Nanobody substitutions against an OmpA-like domain

The target is an OmpA-like domain-containing protein from Alphaproteobacteria: MSARAVLAATLGAGLLAGCASSSVSLLQDAGGGTGAVAVLDAETESELGALTEANTQARLGGGALSVRPADASRYADLMAWLPAPPRVYVMYFKLGTTELDPGSQPVLAALREIVNERSDVQITGHTDTVGASDANDRLSLDRAVEIRAALVRLGLPLANAKVSGRGERELLLPTADGVAEPANRRVEVIVR

The starting binder is a 126-residue nanobody: QVQLQESGGGLVQAGGSLRLSCAASGNTSRIIFMGWYRQAPGKERELVASITSGGRTNYADSVKGRFTISRDNAKNTVYLQMNSLKPEDTAVYYCAAIYRIGFPSGASGGIYEYYWGQGTQVTVSS

At the start, the binder's CDR3 loop pairs backbone to backbone with a target strand at Val88 and Val90, and reaches a helical patch spanning target Gly103 to Ala110. CDR1 and CDR2 meet a target loop at Leu173 and Pro174. Numbering is sequential along each chain, with no antibody scheme. All structures and binding outcomes here are computed predictions, not measurements.

1. Is G110L a good or bad idea for predicted binding? A bad one here; predicted binding drops sharply. Binder Gly110, in CDR3, makes a backbone hydrogen bond with target Val90, and the variant has no reliable pose. Leucine adds bulk and restricts the backbone, which this version of the loop may not accommodate, but it could in principle keep that bond. The starting design stays.

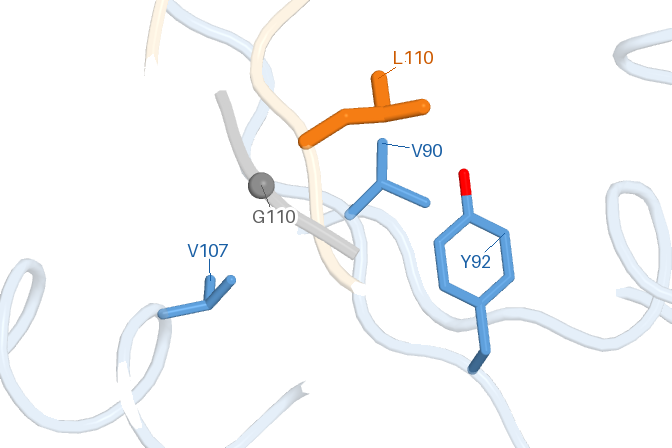
G110L near target Val90, Tyr92 and Val107, with the old side chain gray, the new one orange and target residues blue. Dashes in these pictures mark polar contacts in a single prediction; only those that persist from model to model count as bonds in the text.

2. In the model, do G110L and Y112L together tighten or loosen the complex? They loosen the modelled complex greatly. Binder Tyr112 pairs its backbone with target Val88, rests against target Val90 and Leu172, and hydrogen-bonds to target Tyr92. Leucine lacks its ring and hydroxyl, and no convincing pose remains. Since G110L already fails alone, the cost of Y112L is unknown. Neither is kept.

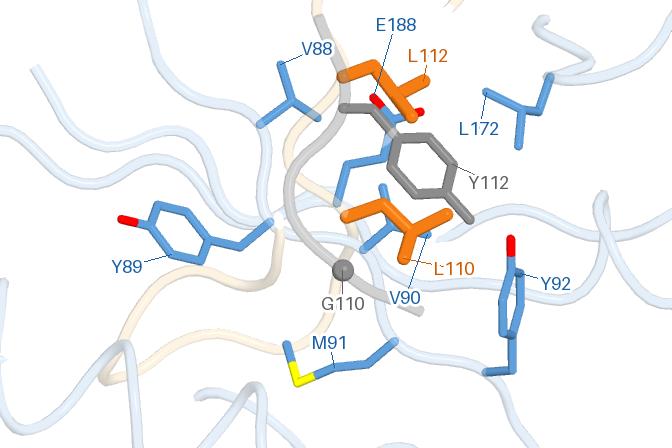
G110L and Y112L, overlaid on the earlier pose near target Val88, Val90, Tyr92 and Leu172.

3. Are M34V and Y114K expected to increase affinity? Yes, an increase is expected. Binder position 34, in CDR1, has no lasting target contact with either side chain. In CDR3, Tyr114 only grazes target Gly31, Leu172 and Glu188, and Lys114 grazes just Gly31. These contacts do not explain the gain. Both substitutions enter the best design so far.

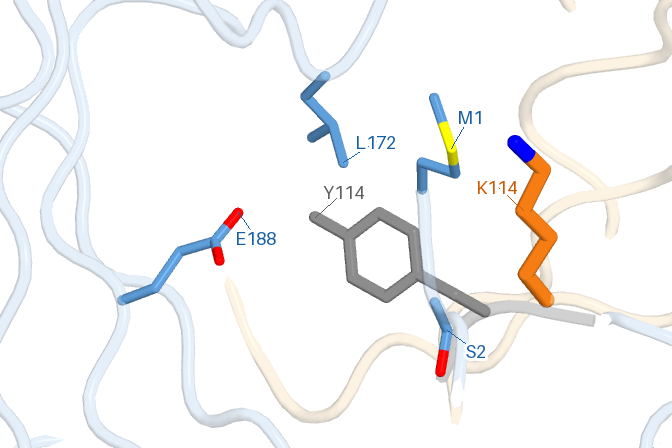
Y114K with target Met1, Ser2, Leu172 and Glu188.

4. Is G109W a good or bad idea for modelled binding? A bad one; predicted affinity falls steeply. Binder Gly109 sits in CDR3, lightly touching target Val90, Tyr92, Ser104 and Val107. With tryptophan the binder cannot be placed reliably, perhaps because a large ring finds no room between the target's strand and helix. Glycine stays.

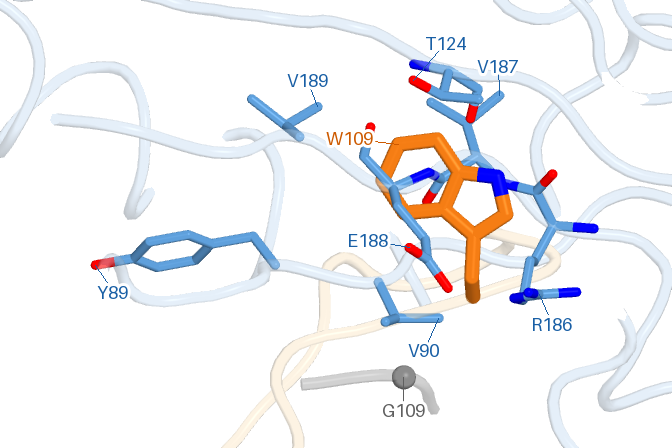
G109W, overlaid on the earlier pose near target Tyr89, Val90 and Glu188.

5. Do N58T and F103S tighten or loosen the computed complex? They are predicted to loosen it greatly. Binder Asn58, in CDR2, lies against target Pro174 and Thr175, while Phe103, in CDR3, covers target Pro106, Val107 and Ala110. The variant has no dependable pose. Polar serine may suit that nonpolar patch poorly, or branched threonine may fit the loop badly. Both are dropped.

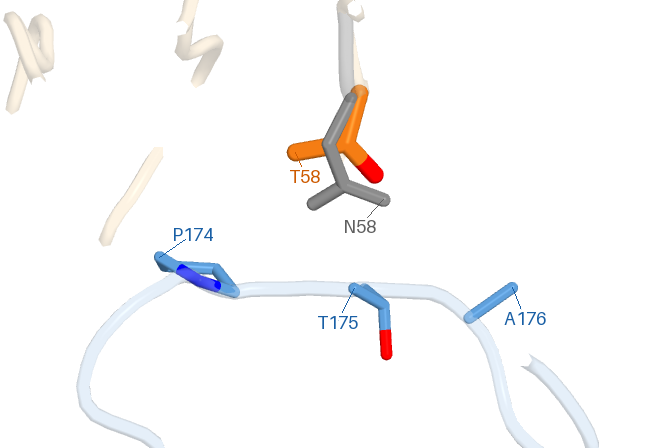
N58T, overlaid on the earlier pose near target Pro174, Thr175 and Ala176.

6. Are F33L and Y99K expected to raise affinity? No; a large decrease is expected. Binder Phe33, in CDR1, sits against target Leu173 and Pro174, whereas Tyr99, in CDR3, has no persistent target contact. The variant's placement is uncertain. Leucine may fit the target loop less well, or lysine may disturb the shape of CDR3. Neither is carried forward.

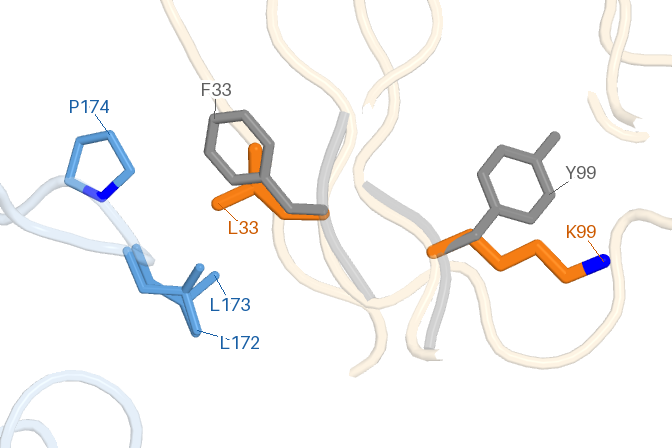
F33L and Y99K, overlaid on the earlier pose near target Leu172, Leu173 and Pro174.

7. Is A107H a good or bad idea for predicted binding? Neither, really; predicted binding holds about steady. Binder Ala107, in CDR3, brushes target Gly103 and Pro106, and histidine brushes only Pro106. Binder Ile101 and Glu113 gain packing with target Arg87, as does binder Tyr115 with target Pro85, but binder Ser108 and Tyr112 lose hydrogen bonds. These changes may cancel out, and alanine stays.

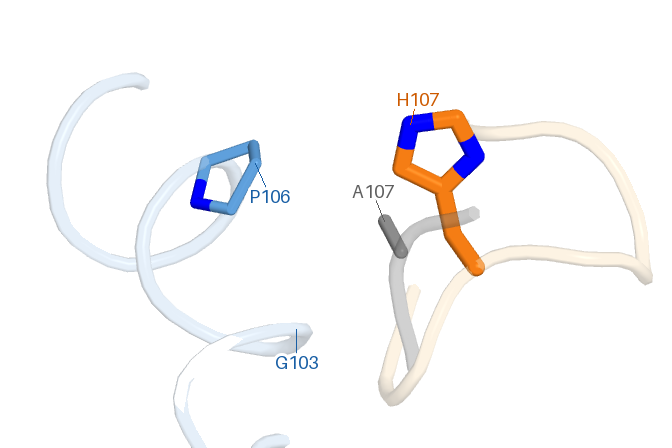
A107H with target Gly103 and Pro106.

8. In the model, does N58K tighten or loosen the complex? It loosens the modelled complex severely. Binder Asn58 fits against target Pro174 and Thr175, and lysine leaves no trustworthy pose. A long, charged side chain probably suits this close contact less well than a compact, neutral amide. Asparagine is retained.

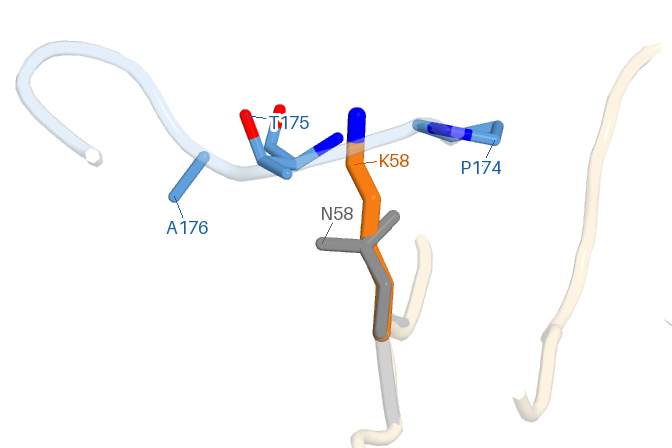
N58K, overlaid on the earlier pose near target Pro174, Thr175 and Ala176.

9. Are F33M and F103P expected to increase affinity? Yes, a gain is predicted. Binder Met33 keeps target Pro174 but gives up Leu173, and binder Pro103 keeps target Pro106 and Val107 but gives up Ala110. The pose shifts: binder Ser50 meets target Pro174, and binder Ile101 and Glu113 meet target Arg87, while some CDR3 contacts with target Tyr92 and Leu172 disappear. Both new side chains are nonpolar, and proline may steady CDR3, though neither can be credited alone. Both join the best design so far.

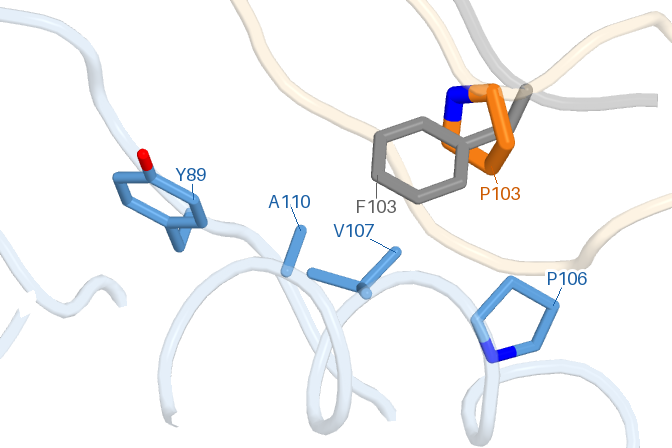
F103P with target Tyr89, Pro106, Val107 and Ala110.

10. Are M33R and Y112R a good or bad idea for modelled binding? A bad one; predicted binding drops heavily. Binder Met33 rests on target Pro174, and binder Tyr112 lies on target Val90 while pairing with Val88. The arginines would bring charge to both nonpolar surfaces, which may be why no clear pose emerges. Both are discarded.

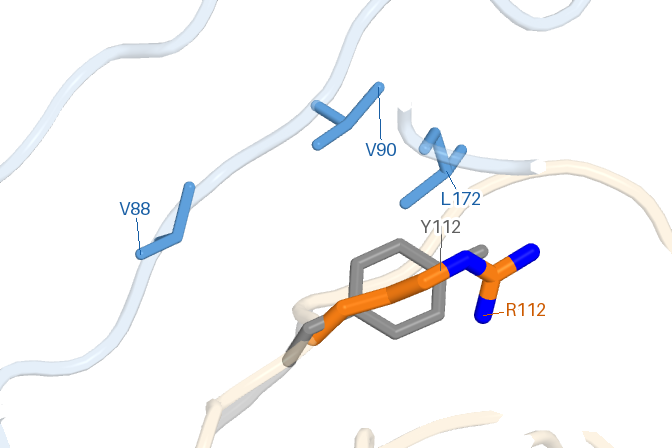
Y112R, overlaid on the earlier pose near target Val88, Val90 and Leu172.

11. Does I111E tighten or loosen the modelled complex? It is predicted to loosen it greatly. Binder Ile111, within the paired stretch of CDR3, lies against target Arg87 and Tyr89. Glutamate might seem a natural partner for arginine, yet the variant has no reliable pose. The position probably needs nonpolar packing against the arginine's stem and the tyrosine's ring. Isoleucine stays.

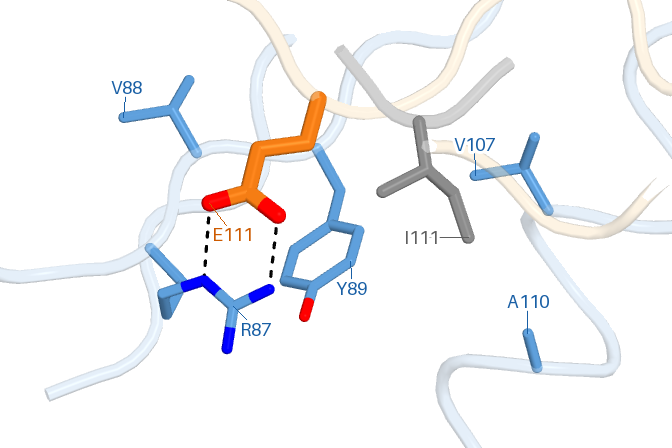
I111E with target Arg87, Tyr89 and Val107.

12. Are G109D and G110M expected to raise affinity? No; a steep decrease is expected. Binder Gly109 lies close to the target's strand and helix, and binder Gly110 bonds to the backbone of target Val90. Replacing both adds bulk and a charge while reducing flexibility, any of which could explain the lack of a credible pose. The pair is dropped.

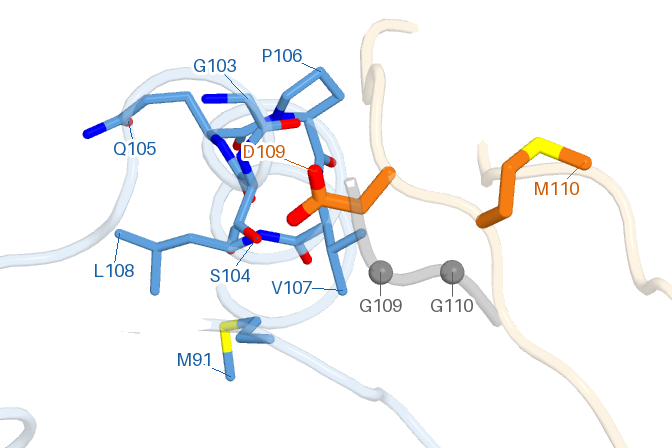
G109D and G110M, overlaid on the earlier pose near target Met91, Ser104 and Val107.

13. Are S50L and K114V a good or bad idea for predicted binding? A bad one; computed binding is far weaker. Binder Ser50, in CDR2, sits against target Pro174, while binder Lys114 only skims target Ala30 and Pro85. The variant cannot be placed with confidence. Leucine may crowd the target loop, although valine could also contribute. Neither is kept.

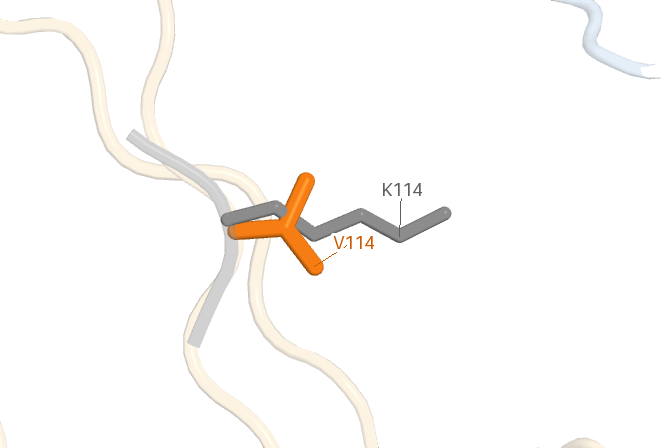
K114V, overlaid on the earlier pose, with no target residue close enough to draw.

14. In the model, do A107I and E113I tighten or loosen the complex? They loosen the modelled complex drastically. Binder Ala107 hardly meets the target helix, but Glu113, in CDR3, lies against target Pro85 and Arg87 and forms a salt bridge with the latter. Isoleucine cannot supply that charge, a plausible reason for the uncertain pose, though bulk at 107 may matter too. Both are rejected.

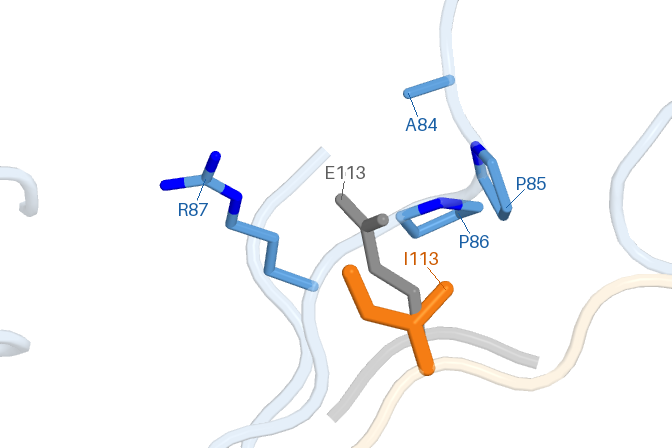
E113I, overlaid on the earlier pose near target Pro85 and Arg87.

15. Is G110M alone expected to increase affinity? Yes, an increase is expected. Binder Met110 keeps the backbone bond to target Val90 and adds packing against target Val90 and Leu172, nonpolar contact that likely explains the gain. Nearby, binder Ile98 gains contact with target Leu172 and binder Tyr112 with target Val88, though binder Ile101 leaves target Arg87. The result points to G109D, alone or in combination, as the problem in trial 12. Met110 joins the best design so far.

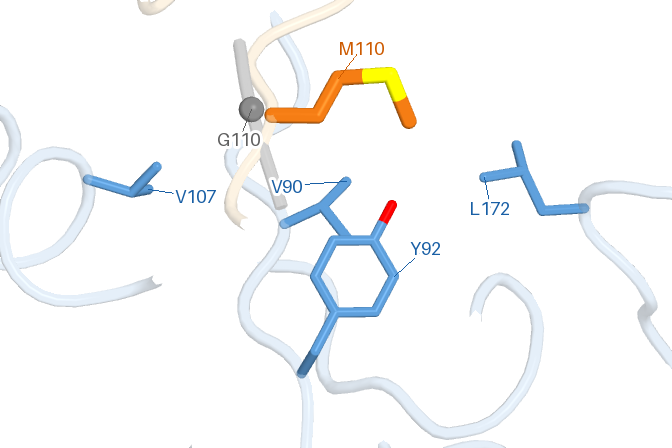
G110M with target Val90, Tyr92, Val107 and Leu172.

16. Is M110D a good or bad idea for modelled binding? A bad one; predicted affinity drops sharply. Binder Asp110 still bonds to and touches target Val90 but loses target Leu172. Elsewhere, binder Pro103 leaves target Pro106, and a new salt bridge from binder Glu44 to target Arg166 does not rescue the design. A short, charged side chain appears ill suited to this hydrophobic patch. Methionine stays.

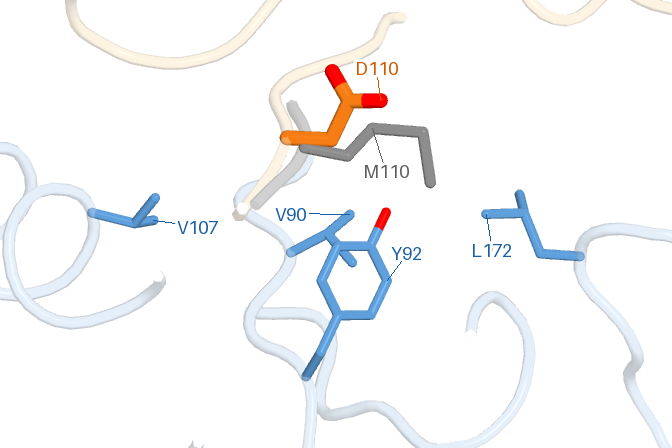
M110D with target Val90, Tyr92, Val107 and Leu172.

17. Do S108T and M110L tighten or loosen the computed complex? They are predicted to tighten it. Binder Thr108, in CDR3, keeps serine's hydrogen bond to target Asp101 but loses its packing against target Gly103. Binder Leu110 preserves methionine's contacts with target Val90 and Leu172. The contacts do not clearly explain the gain or assign it to either substitution. Leucine failed here in trial 1, so its effect appears to depend on the rest of the binder. Both are carried forward.

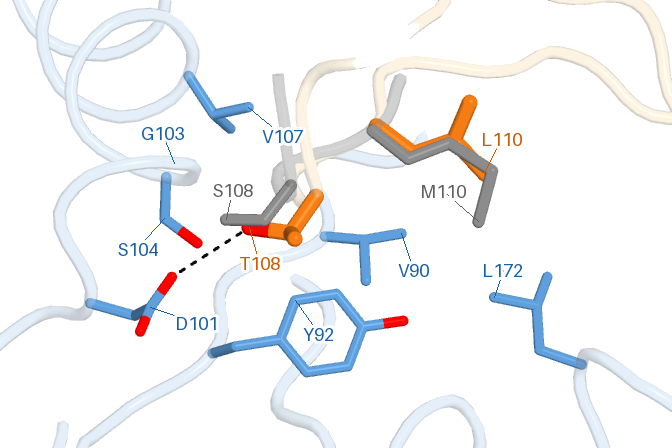
S108T and M110L with target Val90, Asp101, Gly103 and Leu172.

18. Are A107Y and T108S expected to raise affinity? No; a large decrease is expected. Binder Ala107 just grazes target Gly103, binder Thr108 bonds to target Asp101, and the variant has no dependable pose. Serine made that bond in earlier designs, so crowding of the target helix by tyrosine seems the likelier cause, though it is not tested alone. Neither is kept.

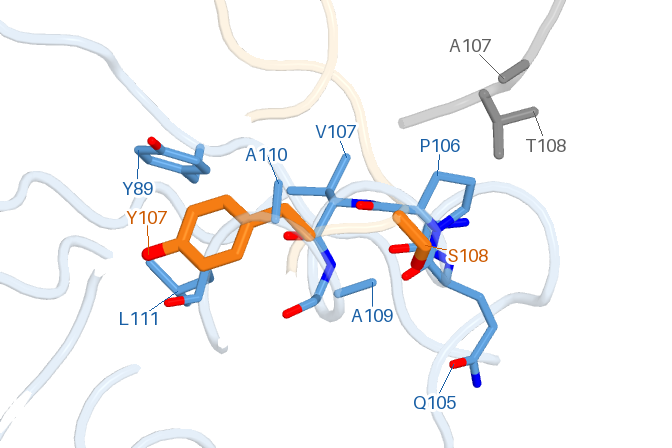
A107Y and T108S, overlaid on the earlier pose near target Tyr89, Pro106, Val107 and Ala110.

The best design overall comes from trial 17. It carries F33M, M34V, F103P, S108T, G110L and Y114K, has a confidently modelled interface, and is predicted to bind far better than the start.

Its sequence is: QVQLQESGGGLVQAGGSLRLSCAASGNTSRIIMVGWYRQAPGKERELVASITSGGRTNYADSVKGRFTISRDNAKNTVYLQMNSLKPEDTAVYYCAAIYRIGPPSGATGLIYEKYWGQGTQVTVSS

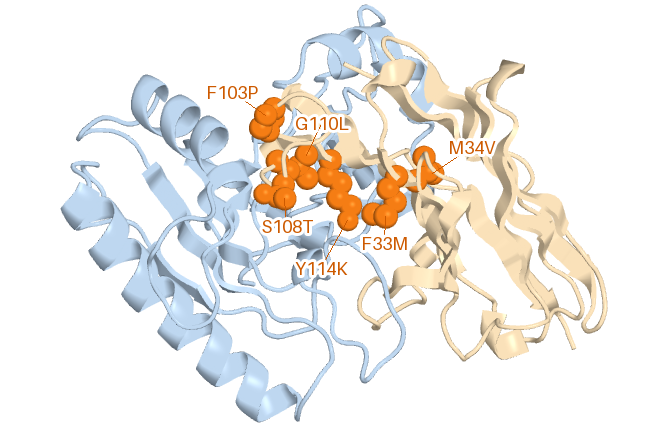
The final complex, with the target pale blue, the binder pale orange and side chains that differ from the start as orange spheres.

The predictions favor a CDR3 that pairs its backbone with target Val90 and Val88 through binder positions 110 and 112. Methionine or, in a suitable background, leucine at 110 joins binder Tyr112 in covering target Val90 and Leu172. Binder Ile111 supplies nonpolar packing against target Arg87 and Tyr89, and acidic binder Glu113 pairs with that arginine. Toward the helix, the favored binder has glycine at 109, a small hydroxyl side chain at 108 for target Asp101, and a nonpolar residue such as proline at 103.

Around target Pro174, the models favor a nonpolar side chain such as methionine at binder position 33 and asparagine at 58, with binder Arg56 bridging to target Glu181. Framework residues, including Trp116, add contacts between target Gln28 and Gly32. The predictions argue against lysine at binder position 58, acidic residues at 110 or 111, and bulk or charge at 109. Less certainly, since they were tried only in pairs, they also disfavor arginine at 33 or 112, leucine at 50, isoleucine or tyrosine at 107, and loss of the acid at 113.